The target is a STAS/SEC14 domain-containing protein from Labilibaculum.

Target sequence: MNVELIGRIDFKEMSAYCEKISKDNNLPGSLRILEDATLAVFDFDIDKVDQINQIMVSRIAGNRIIIHALLRTEPISTAYGMISEMANTDPRYNAKVFSTWQIAMDWLQSR

Starting nanobody, numbered sequentially along the chain: QVQLQESGGGLVQAGGSLRLSCAASGNTFSRYSYGWYRQAPGKEREFVAAILSDGRAGYADSVKGRFTISRDNAKNTVYLQMNSLKPEDTAVYYCASLNPVYWGQGTQVTVSS

Modelled complex:
């Protein structure tokens, strides 16, 4: 599953995106996401990343596993991704930050 | 608004340690999250570490286990403890607030082999 985030992404937009992914019952039990946010600026307090992570995991159906590759090249947006990677404690949600598409794709395929 | 000033850079041998400081002035320090970034000659500025207002921290893979970011709200200061330094750590190191973004002026770290 490939996602592209472009432009200013506020808390409401990020919340809606995460909620859609967690709620969609048509998605597979092993969900692999490449999120390309190389052209995005996150326009919300980085301290709210915990709330974003909780939205992602709040309705994970059954034993679904989410593998989330966060593609970032801009330094500030990279900080958002790194905090998301470190802040999550739910074993059903696995996030990792990458700076290149190929390394992100390799990681997604190996999980 | 926040004004940031880095200090503590210098020349160090490979395997050595340095502690960078980032002094913040202006608005409420304790409500902000901060990060350290670096820029080597001829390269783009890259993320090193970030610390949330509640003290939780995240790191780039290249520095995990060697660098530690911390904050002292009483002193309005963010620190970067750098251990086991390598020549590839040579760069200008910048402190920044994360939302809103304010950059410091940078401090040079040079790691000799």
């Amino acid at each position: 599953m490939n996602v592209e985030l472009i432009g200013r992404i506020d808390f409401k937009e990020m919340s809606a995106y995460c909620e859609k992914i967690s709620k969609d019952n048509n998605l597979p039990g092993s969900l692999r996401i490449l999120e390309d946010a190389t052209l995005a600026v996150f326009d919300f307090d980085i301290d709210k990343v915990d709330q974003i992570n909780q939205i992602m995991v709040s309705r994970i159906a059954g034993n679904r596993i989410i593998i989330h590759a966060l593609l970032r090249t801009e330094p500030i947006s990279t900080a958002y991704g790194m905090i998301s990677e470190m802040a999550n404690t739910d074993p059903r949600y696995n996030a990792k930050v990458f700076s290149t598409w190929q390394i992100a794709m390799d990681w997604l395929q190996s999980r | 608004q926040v004004q940031l000033q880095e200090s503590g850079g210098g020349l160090v041998q490979a395997g050595g340690s340095l502690r960078l400081s980032c002094a913040a002035s202006g608005n409420t320090f304790s409500r902000y999250s901060y990060g350290w970034y670096r820029q080597a000659p001829g390269k783009e500025r890259e993320f090193v570490a970030a610390i949330l207002s509640d003290g939780r921290a995240g790191y780039a893979d290249s520095v995990k286990g060697r660098f530690t970011i911390s904050r002292d709200n009483a002193k309005n200061t963010v620190y970067l403890q750098m251990n086991s330094l390598k020549p590839e750590d040579t760069a200008v190191y910048y402190c920044a607030s994360l939302n809103p973004v304010y950059w410091g002026q940078g401090t040079q770290v040079t790691v000799s082999s």

All structures and binding effects here, however plausible, are computed predictions rather than measurements.

## Round 1: L52W

Applied to this binder, L52W in CDR2 is predicted to be detrimental to binding. The original leucine rests against target I46 and I83, whereas the tryptophan variant finds no reliable pose. A large, rigid ring may not fit between these isoleucines. The starting sequence remains the working design.

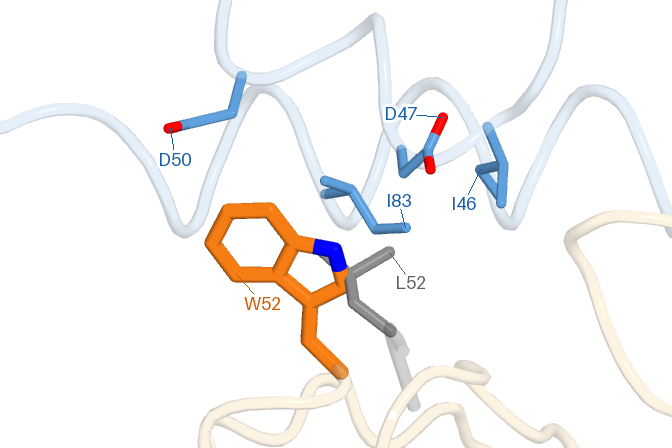
L52W near target I46, D47, D50 and I83, with the old side chain gray, the new one orange and target residues blue. Dashes in these pictures mark polar contacts in a single prediction; the text counts only contacts that most of the models share.

## Round 2: L52D and G58L

Here L52D and G58L, both in CDR2, are examined. Predicted binding is diminished, with no dependable placement on the target. Aspartate brings a charge to the nonpolar I46 and I83 contact, while leucine adds bulk where glycine only grazes target M82, I83 and M86. Either could be responsible, and neither is kept.

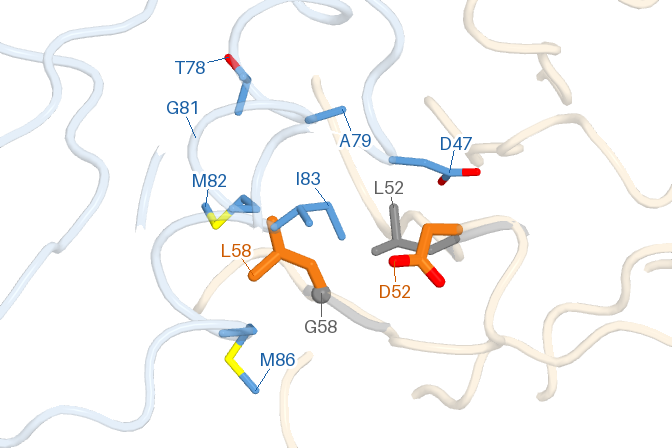
L52D and G58L laid onto the earlier pose, near target D47, M82, I83 and M86.

## Round 3: S33D

In a word, the prediction for S33D in CDR1 is worse. Serine hydrogen bonds to target D47, and the aspartate variant has no trustworthy pose. Replacing a hydroxyl with a negative charge beside another negative charge probably introduces repulsion. S33 stays.

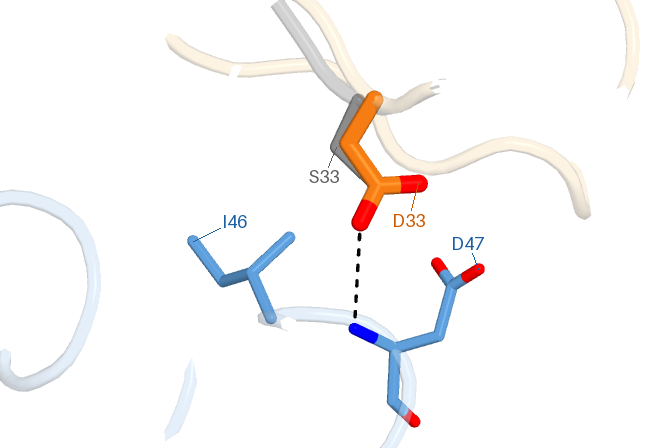
S33D beside target I46 and D47.

## Round 4: L52H and N99Q

If we introduce L52H in CDR2 and N99Q in CDR3, we expect looser binding. No convincing complex emerges. Histidine puts a polar ring against target I46 and I83. Glutamine lengthens a side chain that lies against target D45 and hydrogen bonds to Y80 and the F44 backbone, possibly misplacing its amide. The effects cannot be separated, and both changes are dropped.

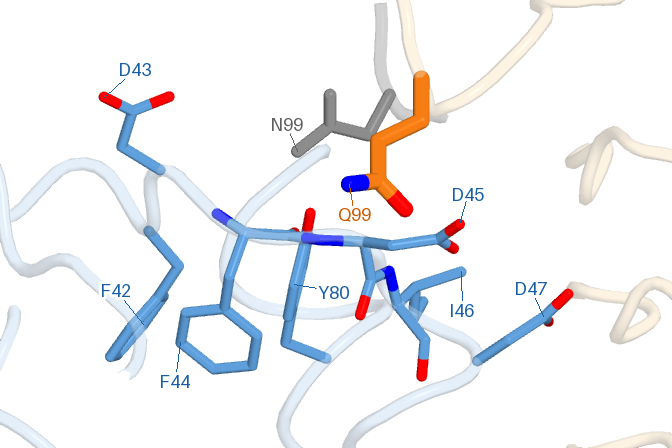
N99Q laid onto the earlier pose, near target F44, D45 and Y80.

## Round 5: R56Y

With R56Y in CDR2, the binder's modelled hold on the target loosens. Arginine forms a salt bridge with target D50, and the tyrosine variant cannot be placed with any certainty. Tyrosine gives up the charge, and its ring may be too awkward to offer anything in return. The working design keeps R56.

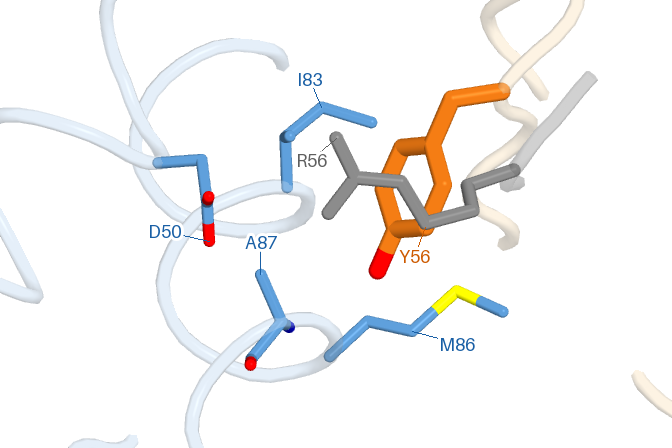
R56Y near target D50, I83, M86 and A87.

## Round 6: A50K

A50K in CDR2 is predicted to harm binding. The small alanine sits just within reach of target A79 and I83, and lysine leaves the pose unresolved. A long, charged side chain probably has neither room nor a partner against this nonpolar helix face. A50 is retained.

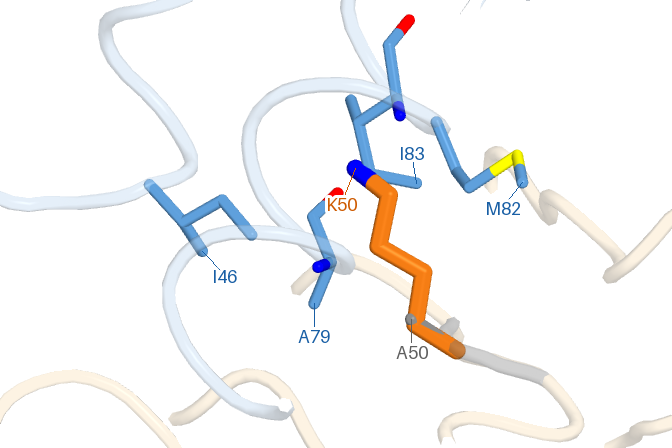
A50K laid onto the earlier pose, near target I46, A79, M82 and I83.

## Round 7: S33I and N99K

Here S33I in CDR1 and N99K in CDR3 are examined. Predicted binding is essentially unaffected. Position 33 trades its hydrogen bond to target D47 for packing against I46. Lysine loses the asparagine's hydrogen bonds to target F44 and Y80, but lies along D45, I46 and D47 and forms salt bridges with the aspartates. Gains and losses may cancel, and the working design is unchanged.

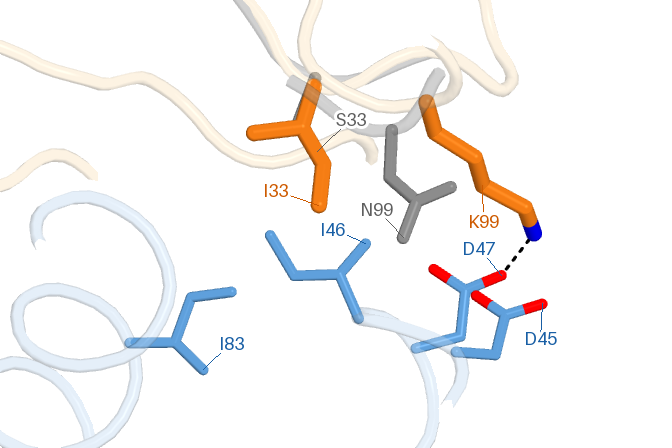
N99K and S33I near target D45, I46, D47 and I83, with the old binder laid onto the new pose.

## Round 8: N99W

Summed up briefly, the prediction for N99W in CDR3 is much better. The asparagine's hydrogen bonds to target Y80 and the F44 backbone give way to a tryptophan lying across D43, F44 and D45. Its broad ring likely covers enough of this target loop to more than repay the lost polar contacts. N99W enters the working design.

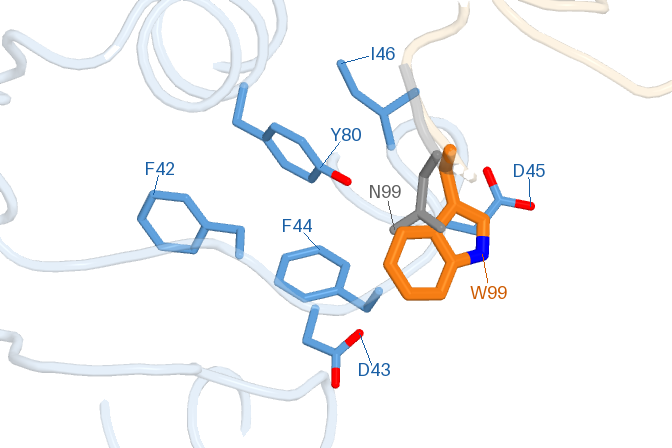
N99W against the target loop from F42 to D45, with I46 and Y80 nearby.

## Round 9: W99V

If we introduce W99V in CDR3, we expect far looser binding. Tryptophan spans target D43, F44 and D45, while valine yields no credible pose. Being hydrophobic is apparently not enough here: a short, branched side chain can neither cover the loop nor donate a hydrogen bond. W99 stays.

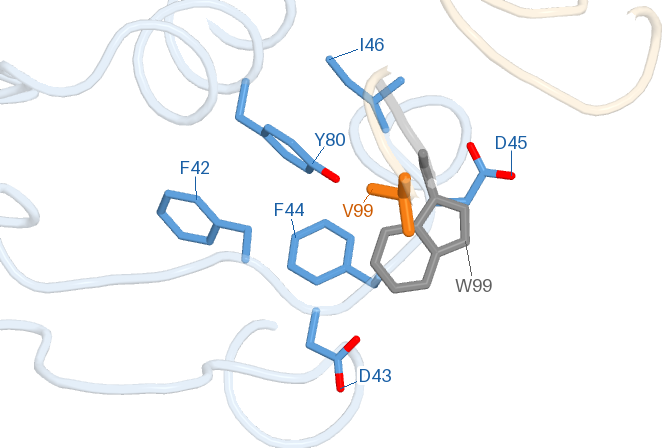
W99V near target D43, F44, D45 and Y80.

## Round 10: S53Y

With S53Y in CDR2, the predicted hold weakens. Tyrosine leans against target D47 but loses the serine's hydrogen bond to it. In the framework, binder R45 gains contact with target P75, while Y37 loses a hydrogen bond to the P75 backbone and D61 its salt bridge with target K96. The ring may carry its hydroxyl too far out and nudge the whole binder. The change is discarded.

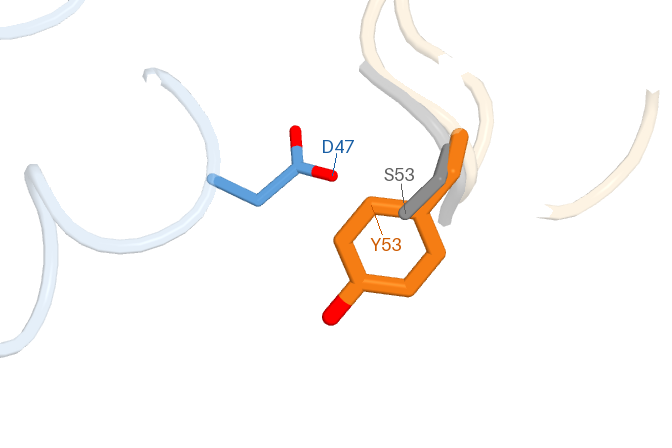
S53Y beside target D47.

## Round 11: S53T and R56L

Applied together, S53T and R56L in CDR2 are predicted to benefit binding. Threonine preserves the hydrogen bond to target D47 and adds packing against it. Leucine exchanges the salt bridge with target D50 for nonpolar contact with A87, so that bridge is evidently dispensable here.

Binder L52 also reaches target D47, while D61 loses both its bridge to target K96 and an unfavorable approach to E85. A snugger CDR2 could explain the gain, though neither change can be credited alone. Both join the working design.

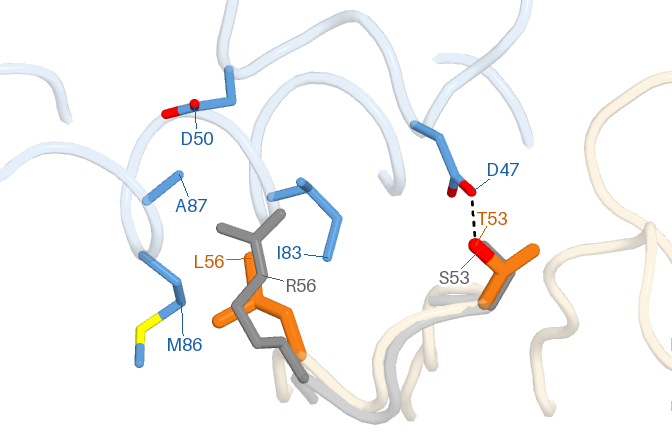
R56L and S53T near target D47, D50, I83, M86 and A87.

## Round 12: L56W

Here L56W in CDR2 is examined. It diminishes computed binding. Tryptophan extends the leucine's contact with target A87 to I83 and M86, but binder L52 loses its packing on target I46, and D61 again nears the like-charged target E85. Together with R56Y, this suggests that an aromatic ring fits poorly here, even when it touches more of the target. L56 is kept.

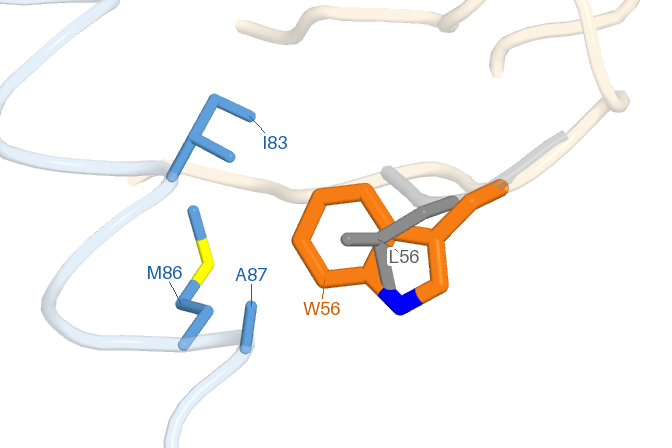
L56W near target I83, M86 and A87.

## Round 13: A57L

The one-word prediction for A57L in CDR2 is worse. Both side chains make only marginal contact with target I83 and M86. Binder D61 regains its salt bridge with target K96, but W99 loses its packing against target D43. That distant loss may matter, though the local contacts do not explain the result. A57 stays.

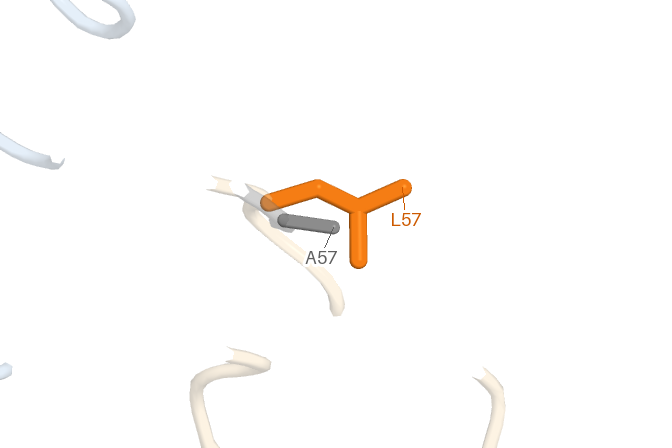
A57L, with no target residue close enough to be drawn.

## Round 14: V101S

If we introduce V101S in CDR3, we expect binding to hold about steady. Serine touches target I76 just as valine does, which suggests some tolerance here. Framework residues D61 and K64 gain salt bridges with target K96 and E85, respectively, although D61 also approaches the negative E85. With no clear advantage, the working design keeps V101.

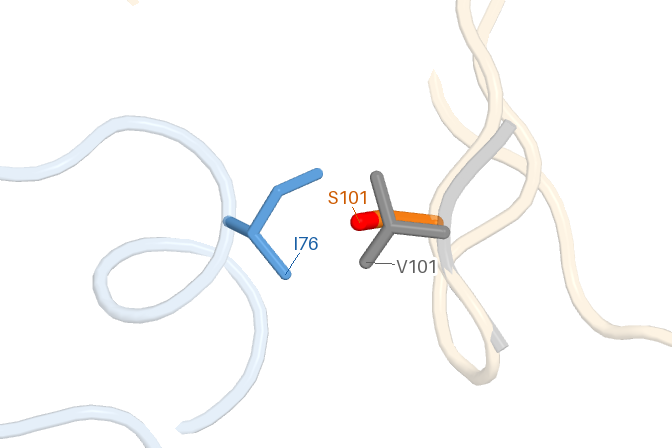
V101S beside target I76.

## Round 15: W99N

With W99N, which restores the original CDR3 residue, the modelled hold loosens. In the working design, tryptophan hydrogen bonds to target D43 as well as covering D43, F44 and D45. Asparagine touches F44 and D45 and bonds to the F44 backbone, but misses D43.

Binder L98 shifts from target A79 to I76, and new contacts from binder R45 to target P75 and binder D61 to target K96 do not compensate. The reversal supports the value of the larger ring, and W99 remains.

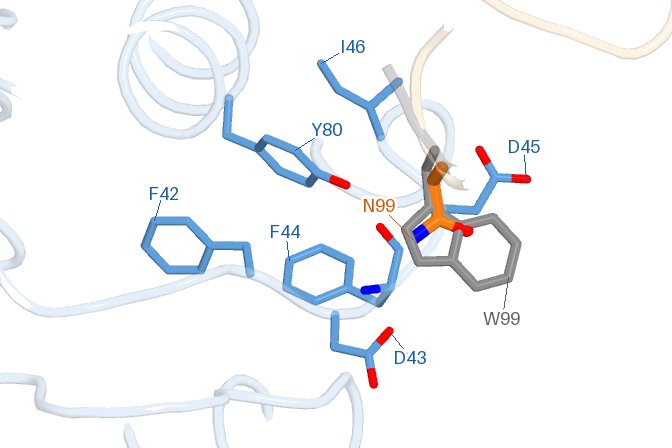
W99N near target D43, F44, D45 and Y80.

## Round 16: W99D

Applied to this binder, W99D in CDR3 is predicted to be strongly detrimental. No stable placement is found. Aspartate removes the ring and its hydrogen bond to target D43, and would set a negative charge near D43 and D45. Repulsion may be why it fares worse than the similarly sized asparagine. W99 is retained.

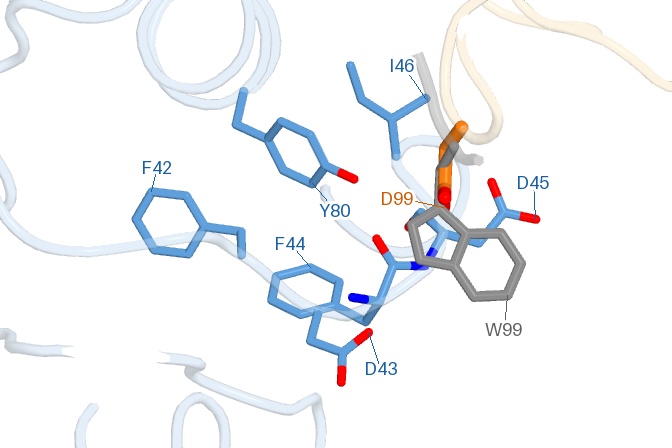
W99D near target D43, F44, D45 and Y80.

## Round 17: L52I

Here L52I in CDR2 is examined. Predicted binding is enhanced. Isoleucine touches the same target residues as leucine, I46, D47 and I83, but its neighbors gain contacts. Binder A50 now packs against target I83, L56 reaches M86, and the T53 backbone hydrogen bonds to D47. Branching closer to the backbone may seat the loop better without adding bulk. L52I is carried forward.

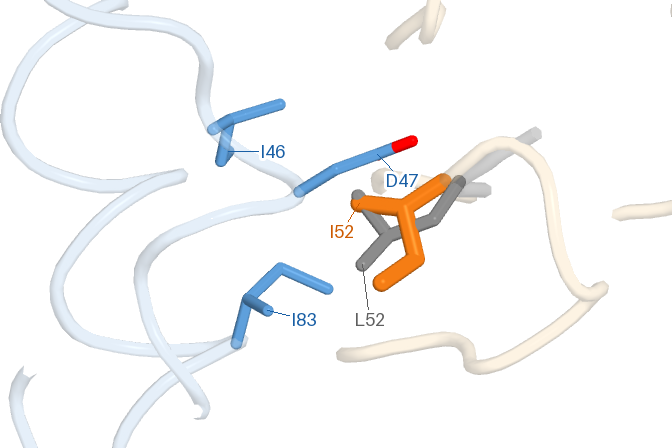
L52I against target I46, D47 and I83.

## What the predictions favor

The best design carries L52I, S53T, R56L and N99W. It is predicted to bind far better than the start, with a well-defined modelled interface.

Final sequence: QVQLQESGGGLVQAGGSLRLSCAASGNTFSRYSYGWYRQAPGKEREFVAAIITDGLAGYADSVKGRFTISRDNAKNTVYLQMNSLKPEDTAVYYCASLWPVYWGQGTQVTVSS

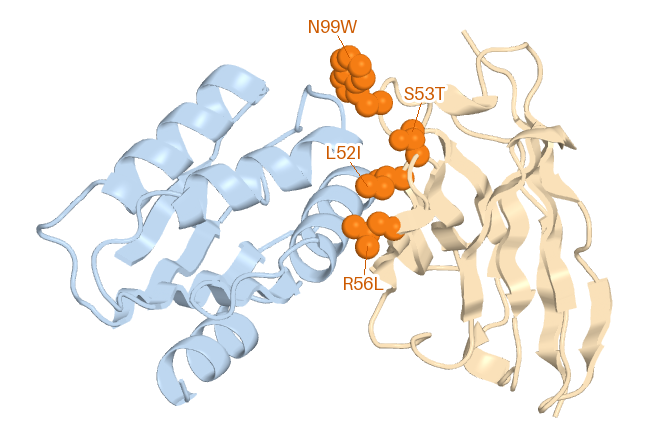
The final complex, with the target pale blue, the binder pale orange and the side chains that differ from the start as orange spheres.

The predictions favor a broad aromatic side chain at binder position 99, where tryptophan covers the target's D43 to D45 loop and hydrogen bonds to D43. In CDR2, they favor modest aliphatic side chains against the target's nonpolar helical surface: alanine at 50 against I83, isoleucine at 52 against I46 and I83, and leucine at 56 against M86 and A87. Target D47 is well served by small hydroxyl residues, binder S33 and T53, although T53 and L56 were only introduced as a pair.

Binder Y37, V101 and W103 cover target I76, with Y37 also touching P75. Binder F47 lies on target T78, A79 and M82, and L98 on I46 and A79. Of these, only V101 was varied, and it tolerates serine. Binder K64 pairs with target E85, but framework salt bridges come and go without tracking predicted binding.

The predictions argue against aspartate at binder 33 or 99, where it faces acidic target residues, and against valine at 99 or lysine at 50. They also disfavor large side chains in CDR2, including aromatic rings at 52, 53 and 56 and leucine at 57.